Researcher: The target is an XRE family transcriptional regulator from Enterobacterales.

Target sequence: MEVFDFKKFWNGLTIKQREAFSQRTGYSQLYLSHQLRYAKRKPSLSKLNKLYDICIEFGADTTREQLINFFIR

Starting nanobody, numbered sequentially like the target: EVQLQASGGGFVQPGGSLRLSCAASGYGFSRYTIGWFRQAPGKEREFVSAISPSSSELTYYADSVKGRFTISRDNSKNTVYLQMNSLRAEDTATYYCAPARIGPDGEWTPEYNYWGQGTQVTVSS

Here is the predicted structure of the unmutated complex.
Amino acid sequence: MEVFDFKKFWNGLTIKQREAFSQRTGYSQLYLSHQLRYAKRKPSLSKLNKLYDICIEFGADTTREQLINFFIR
Amino acid sequence: EVQLQASGGGFVQPGGSLRLSCAASGYGFSRYTIGWFRQAPGKEREFVSAISPSSSELTYYADSVKGRFTISRDNSKNTVYLQMNSLRAEDTATYYCAPARIGPDGEWTPEYNYWGQGTQVTVSS
């Protein structure tokens, strides 16, 4: 089973991609970098579904289940 | 691998409407963000609109078409549609559809160099 690592995905984005990602998700770059990248906060299921769709737009190679599992540790 | 074919172009007067179709064959259509791009003679190809795999919630439009164009998808028919209303002369271009993503510059870009023939839209008074 492949494991999705949102931290690695986020760290691999360019500055311009991080700006666009923040705008599309509605999360600040600070929140993404400090809270979500380290799975310190668990977004609601509806927010995780939107996050998944946006990750796919930025080239993430993941499934919805794999992304949710990163945050529900 | 998905194969995409754009169709539905034609001649139309300013203020008119056209509906473009992007028909897919192969596996995986429902997993792709599909984007419409256009290119006028002598100009660079530009982003028009995109729709996420979750068909109803995440749609994107270039500022120049926002409010006039509507993108939709029907996964049961493996097709994405672009409804173009209130057409203007500057909308004249060849329209292409392709799998799309946000590239390193933060802009919509085709996921690969995946272009079909395109479909011509000509808006002329």
């Amino acid at each position: 089973m492949e494991v999705f690592d949102f931290k690695k995905f986020w760290n691999g984005l360019t500055i311009k991609q991080r700006e666009a990602f923040s705008q599309r998700t509605g999360y600040s770059q600070l929140y993404l970098s400090h809270q979500l990248r380290y799975a310190k906060r668990k977004p609601s299921l509806s927010k995780l579904n939107k996050l998944y769709d946006i990750c796919i737009e930025f080239g993430a190679d993941t499934t919805r289940e794999q992304l949710i599992n990163f945050f529900i540790r | 691998e998905v194969q995409l074919q754009a169709s539905g172009g034609g001649f139309v007067q300013p203020g008119g409407s056209l509906r473009l179709s992007c028909a897919a064959s192969g596996y995986g259509f429902s997993r792709y963000t599909i984007g419409w791009f256009r290119q006028a003679p002598g100009k660079e190809r530009e982003f028009v609109s995109a729709i996420s795999p979750s068909s109803s919630e995440l749609t994107y439009y270039a500022d120049s078409v926002k409010g006039r164009f509507t993108i939709s998808r029907d996964n049961s028919k493996n097709t994405v549609y672009l409804q173009m209303n209130s057409l203007r002369a500057e909308d004249t271009a060849t329209y292409y559809c392709a799998p799309a993503r946000i590239g390193p510059d933060g802009e919509w870009t085709p996921e690969y160099n995946y272009w079909g023939q395109g479909t011509q839209v000509t808006v002329s008074s």

Modeller: Every structure and outcome here is computed, and none rests on a measured affinity.

Researcher: The first trial puts T33A, G103Y and D105I into the nanobody. Would one anticipate weaker binding than with the template, meaning the best design so far?

Modeller: Yes, much weaker binding is anticipated, and the variant cannot be placed reliably. In the template, G103 in CDR3 makes a backbone hydrogen bond to target Q17, while T33 and D105 only graze target E57 and K16. Tyrosine may crowd the glycine's site, but its effect is not isolated.

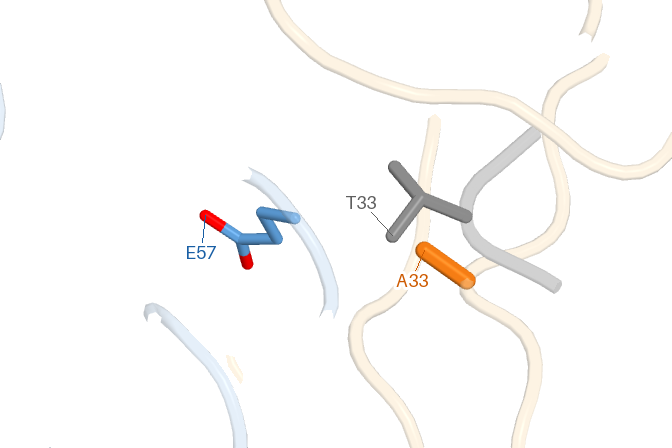
T33A beside target E57, with the old side chain gray, the new one orange and the target blue. Throughout, dashed lines are the polar contacts of just the one model drawn; the description keeps to bonds found in a majority of the models.

Researcher: Are S30R, S52G, P53V and I102V together expected to enhance or reduce affinity?

Modeller: They are expected to enhance it, and all four enter the template. V53 in CDR2 rests against target D53, where proline had no steady contact. The smaller V102 loses target R24 but retains contact with F58 and backbone hydrogen bonds to Q17 and E57. R30 finds no lasting partner, and G52 skims target E57 as serine did. The V53 contact is a plausible source of the gain.

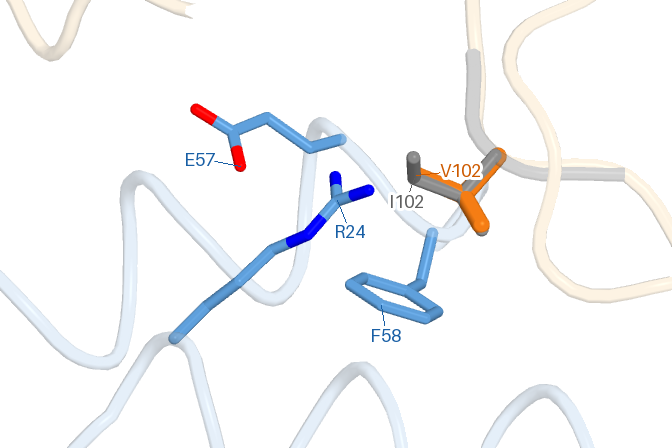
I102V with target R24, E57 and F58.

Researcher: Where does a variant with S56R, G103S, P104L and D105E stand against the template?

Modeller: Far behind in predicted binding. In CDR2, R56 trades serine's hydrogen bond to target D53 for contact with N49 and K50, bringing like charges together. S103 and L104 preserve the backbone bonds to target Q17 and T14, and E105 stays marginal, but V102 loses its bond to Q17. Replacing glycine and proline may subtly reshape the loop.

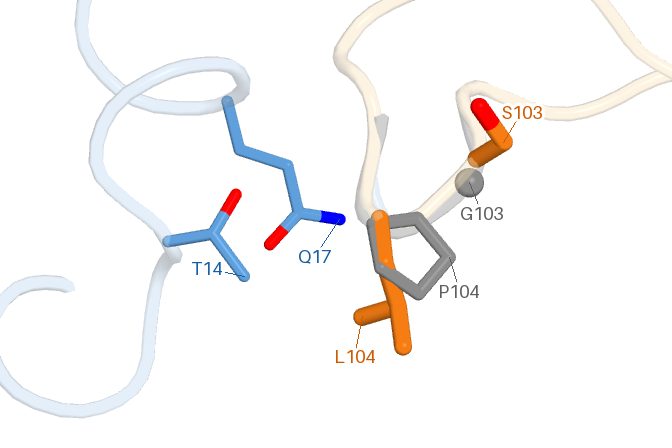
P104L and G103S with target T14 and Q17.

Researcher: Tighter or looser binding after L58F, R101G and G103Y?

Modeller: Much looser, by prediction, with no trustworthy pose. The template's L58 lies against target I54, and R101 brushes Q17 and E57. G103 is again replaced, which raises suspicion, although losing arginine near an acidic residue could also matter.

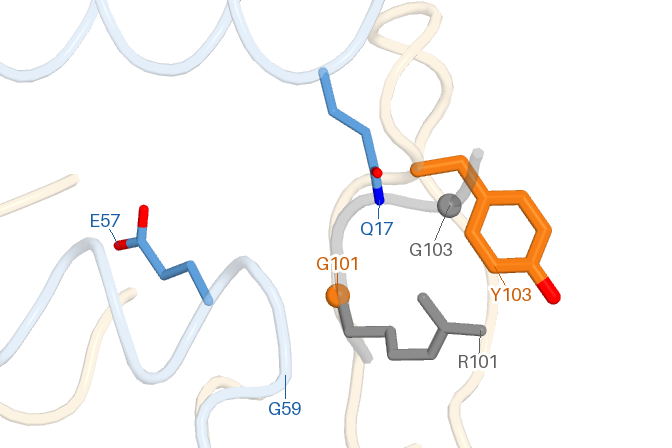
G103Y and R101G, overlaid on the template's pose, with target Q17, E57 and G59.

Researcher: What is the expected outcome of S55Y, S56T, V102Q and G106R?

Modeller: Binding is likely greatly impaired, and the placement is uncertain. S55 has no steady contact to lose, but S56 bonds to target D53 and V102 meets F58, a nonpolar partner less suited to glutamine. G106 lies near target K16 and R24, which might repel arginine. These possibilities cannot be separated.

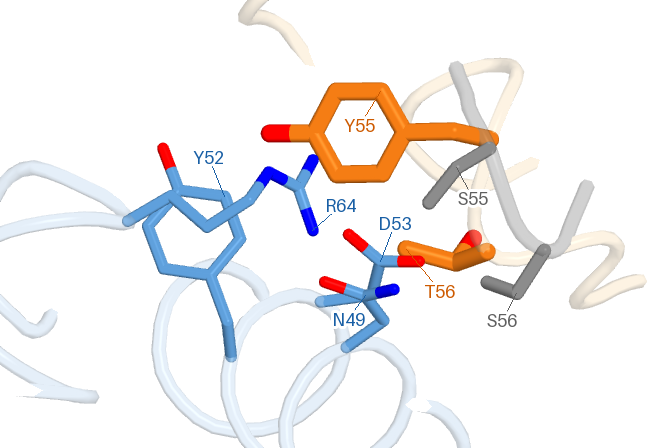
S55Y and S56T, overlaid on the template's pose, with target N49, Y52, D53 and R64.

Researcher: Would one anticipate weaker binding with V53E, P104Q, G106E and W108H?

Modeller: Yes, far weaker binding is anticipated, without a dependable pose. V53E puts an acid where valine meets the acidic target D53. P104Q frees the backbone that bonds to target T14, W108H shrinks the ring lying against target R24 and E57, and G106E adds bulk near the surface. Any of these could contribute.

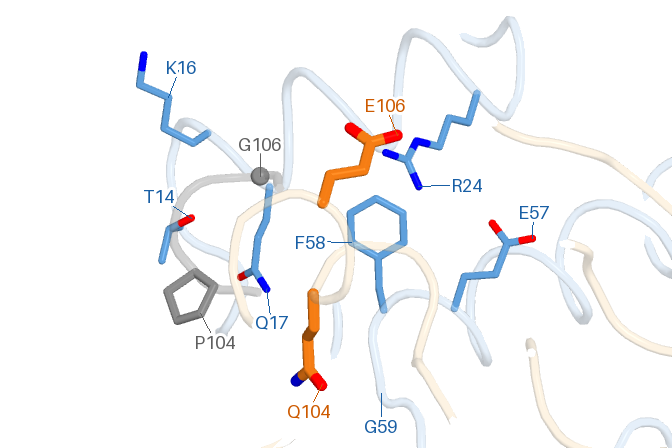
G106E and P104Q, overlaid on the template's pose, with target residues including T14, K16, Q17 and R24.

Researcher: Should F29R, V102I and E107D be affinity-enhancing or affinity-reducing?

Modeller: Enhancing, in the prediction, so all three are kept. The restored I102 reaches target R24 again while holding its other contacts, though W108 loses R24. R29 just reaches target T63, and D107 stays out of contact. Meanwhile R30 in CDR1 now hydrogen-bonds to the backbone of target G59 and lies against D61, a good charge match, and R101 settles against G59. The benefit may come from this wider grip.

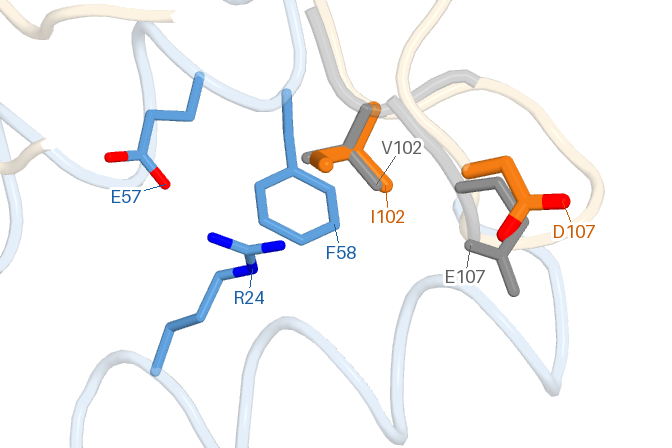
V102I and E107D with target R24, E57 and F58.

Researcher: Where do S56D, L58F and D105W leave the design?

Modeller: Behind the template in modelled binding. D56 loses serine's hydrogen bond to target D53, and the two acids may repel. F58 in the binder meets target R24, whereas leucine lightly touched I54 and E57. W105 only grazes target K16, like the aspartate, so its bulk adds little contact.

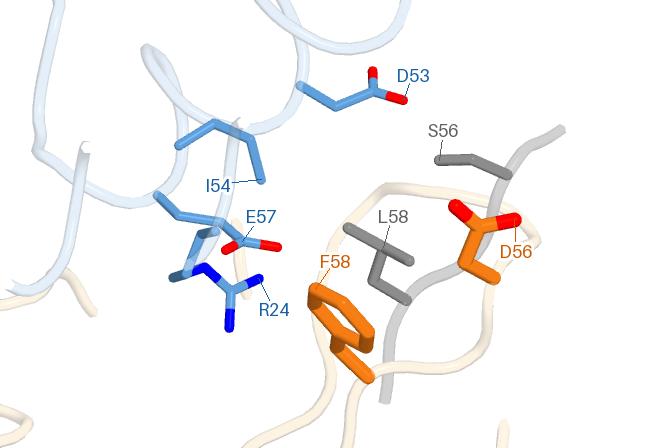
L58F and S56D with target R24, D53, I54 and E57.

Researcher: Tighter or looser with A100V, T109R and E111D, all in CDR3?

Modeller: Predicted to be looser. V100 and D111 lose faint contacts with target E57 and G59 respectively, and position 109 remains unengaged. More strikingly, the unchanged R30 lets go of target G59 and D61, which suggests that changes in CDR3 can disturb how CDR1 sits.

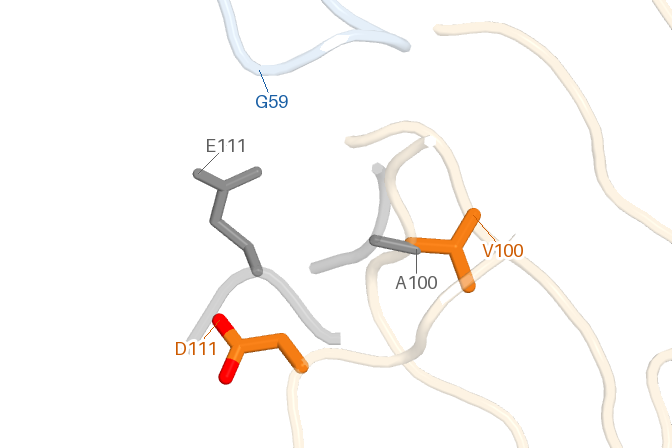
A100V and E111D with target G59.

Researcher: What outcome is expected from G28T, I34V and E111D?

Modeller: Binding is likely comparable, and the template stays. Positions 28 and 34 make no steady contact before or after. D111 again loses the light touch on target G59, while R31 gains contact with target I56. E111D is tolerated here, pointing toward A100V or T109R as the previous trial's problem.

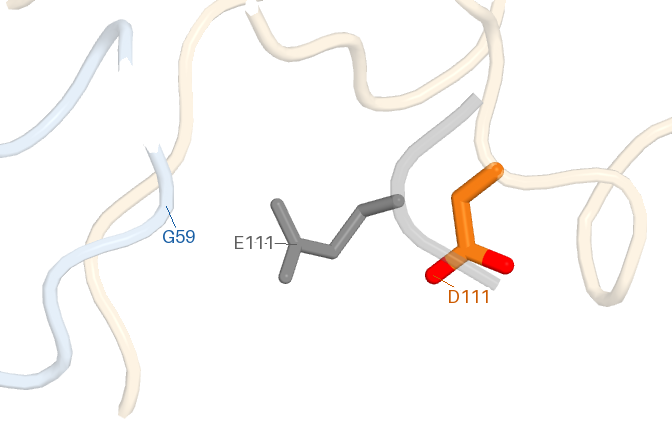
E111D with target G59.

Researcher: Would one anticipate weaker binding from R30K, R101E, I102L and D105W?

Modeller: Yes, the anticipated drop is large, and no convincing pose emerges. Lysine keeps the charge of R30 but may not reproduce its bond to target G59. R101E reverses a charge near target G59 and the acidic E57, and leucine branches differently from I102, which fits against target R24 and F58. W105 replaces a peripheral residue. No single cause is established.

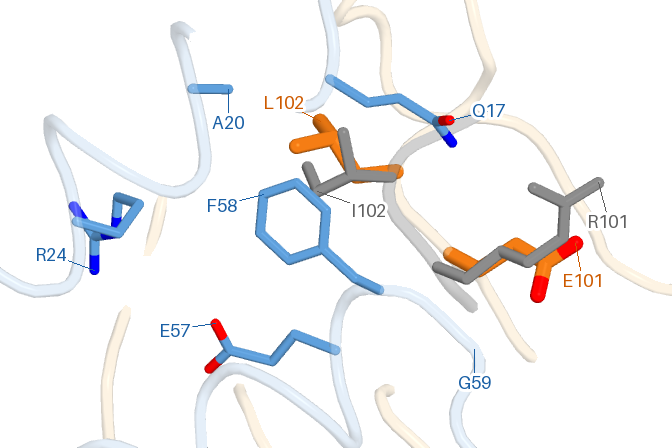
I102L and R101E, overlaid on the template's pose, with target Q17, A20, R24, E57, F58 and G59.

Researcher: Are R30N, G103L and P104R expected to enhance or reduce affinity?

Modeller: They are expected to reduce it sharply, with the pose unresolved. Asparagine lacks the reach and charge that R30 offers target G59 and D61. G103 and P104 bond to target Q17 and T14 through their backbone, so their value may lie in a loop shape that leucine and arginine struggle to match.

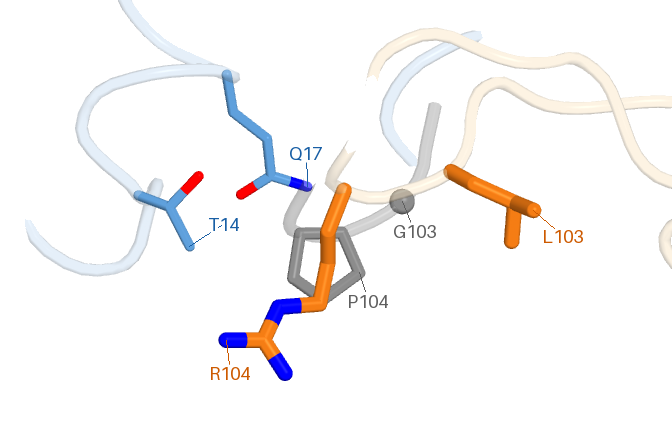
P104R and G103L, overlaid on the template's pose, with target T14 and Q17.

Researcher: Where does the combination of R30N, V53Y, L58K and I102F stand?

Modeller: It is predicted to be far behind. F102 keeps isoleucine's contacts and adds target A20, and D105 gains a backbone bond to target K16. However, N30 loses target G59 and D61, Y53 exchanges target D53 for Y52 while keeping I56, and S56 loses its bond to D53. K58 only skims target E57. Gains in CDR3 apparently fail to offset the losses in the other loops.

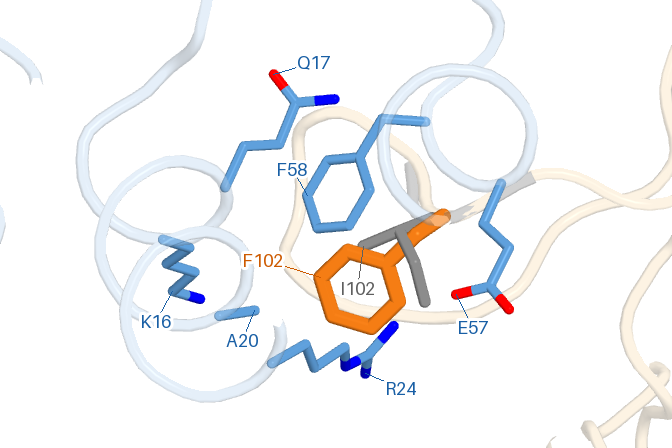
I102F with target K16, Q17, A20, R24, E57 and F58.

Researcher: Tighter or looser after R29F, R30S and T33V in CDR1?

Modeller: Looser, as modelled. V33 sits more firmly against target E57 than threonine did, but F29 loses the slight contact with target T63, S30 loses G59 and D61, and R101 leaves G59. This supports a role for the CDR1 arginines, without separating them from each other or from T33V.

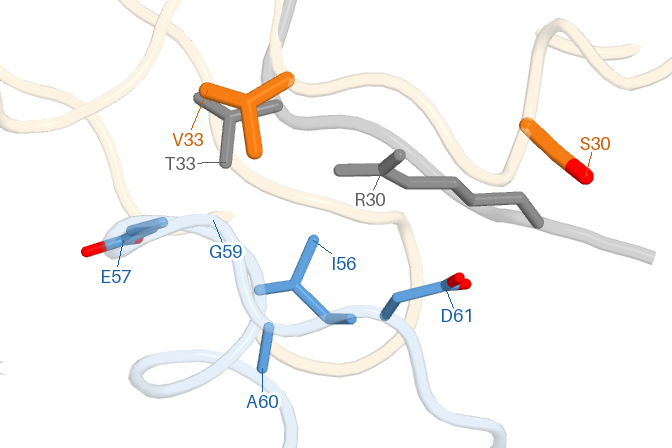
T33V and R30S with target I56, E57, G59, A60 and D61.

Researcher: What is the expected outcome of S54G, I102L and G103P?

Modeller: Binding is likely much impaired, and the variant has no reliable placement. S54 has no steady contact in the template. The other replacements alter the stretch that bonds to target Q17 and E57. Proline restricts the backbone and lacks an amide hydrogen, so it may suit position 103 poorly, though I102L could share the responsibility.

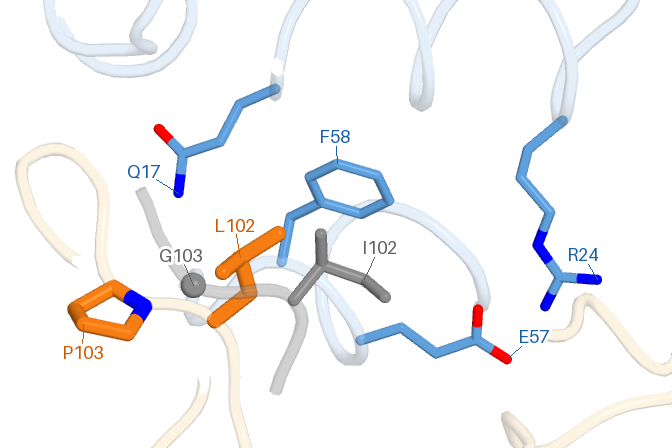
I102L and G103P, overlaid on the template's pose, with target Q17, R24, E57 and F58.

Researcher: Would one anticipate weaker binding with P110V, Y112L and N113Q?

Modeller: No, better binding is anticipated, and all three are carried forward. None of these CDR3 positions steadily contacts the target, before or after. Elsewhere, T33 closes against target E57, S54 gains a backbone hydrogen bond to D53, and L58 meets K50. The effect seems indirect, and the contacts do not reveal how it arises.

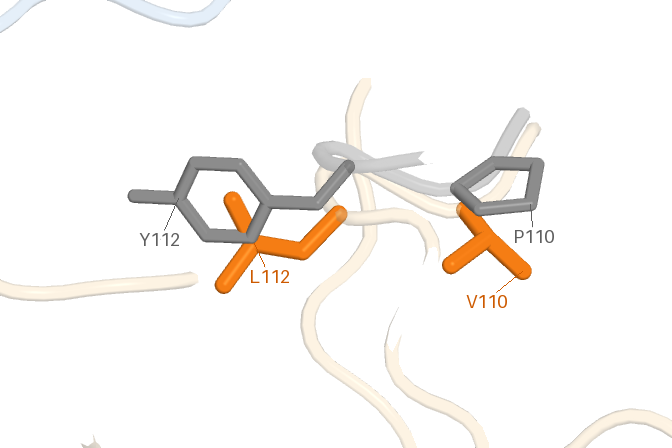
P110V and Y112L, with no target residue close enough to be drawn.

Researcher: Which design is best overall?

Modeller: That last variant, which carries F29R, S30R, S52G, P53V, E107D, P110V, Y112L and N113Q. Its predicted binding is far better than the starting design's, with moderate confidence in the interface.

Final sequence: EVQLQASGGGFVQPGGSLRLSCAASGYGRRRYTIGWFRQAPGKEREFVSAIGVSSSELTYYADSVKGRFTISRDNSKNTVYLQMNSLRAEDTATYYCAPARIGPDGDWTVELQYWGQGTQVTVSS

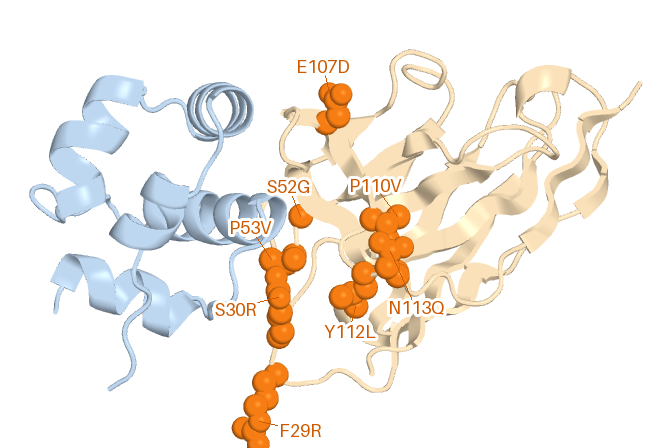
The final complex, with the target pale blue, the binder pale orange and side chains that differ from the start as orange spheres.

Researcher: What does this target want from a binder?

Modeller: The predictions favor a CDR3 that offers backbone hydrogen bonds to target T14, Q17 and E57. That means a beta-branched hydrophobic residue at 102, with isoleucine reaching both R24 and F58, followed by glycine and proline. Target E57 is also surrounded by the binder's T33 and the aromatic W108 and Y60, the last a framework residue that hydrogen-bonds to it.

On one flank, they favor arginines at 30 and 101 for the target loop around G59 and D61. On the other, they favor compact valine at 53 against target Y52, D53 and I56, serines at 54 and 56 to hydrogen-bond with D53, and leucine at 58 beside K50.

They disfavor replacing G103, P104 or R30, putting leucine, glutamine or phenylalanine at 102, and placing acids beside target D53. Since every trial combines replacements, these remain inferences about individual positions.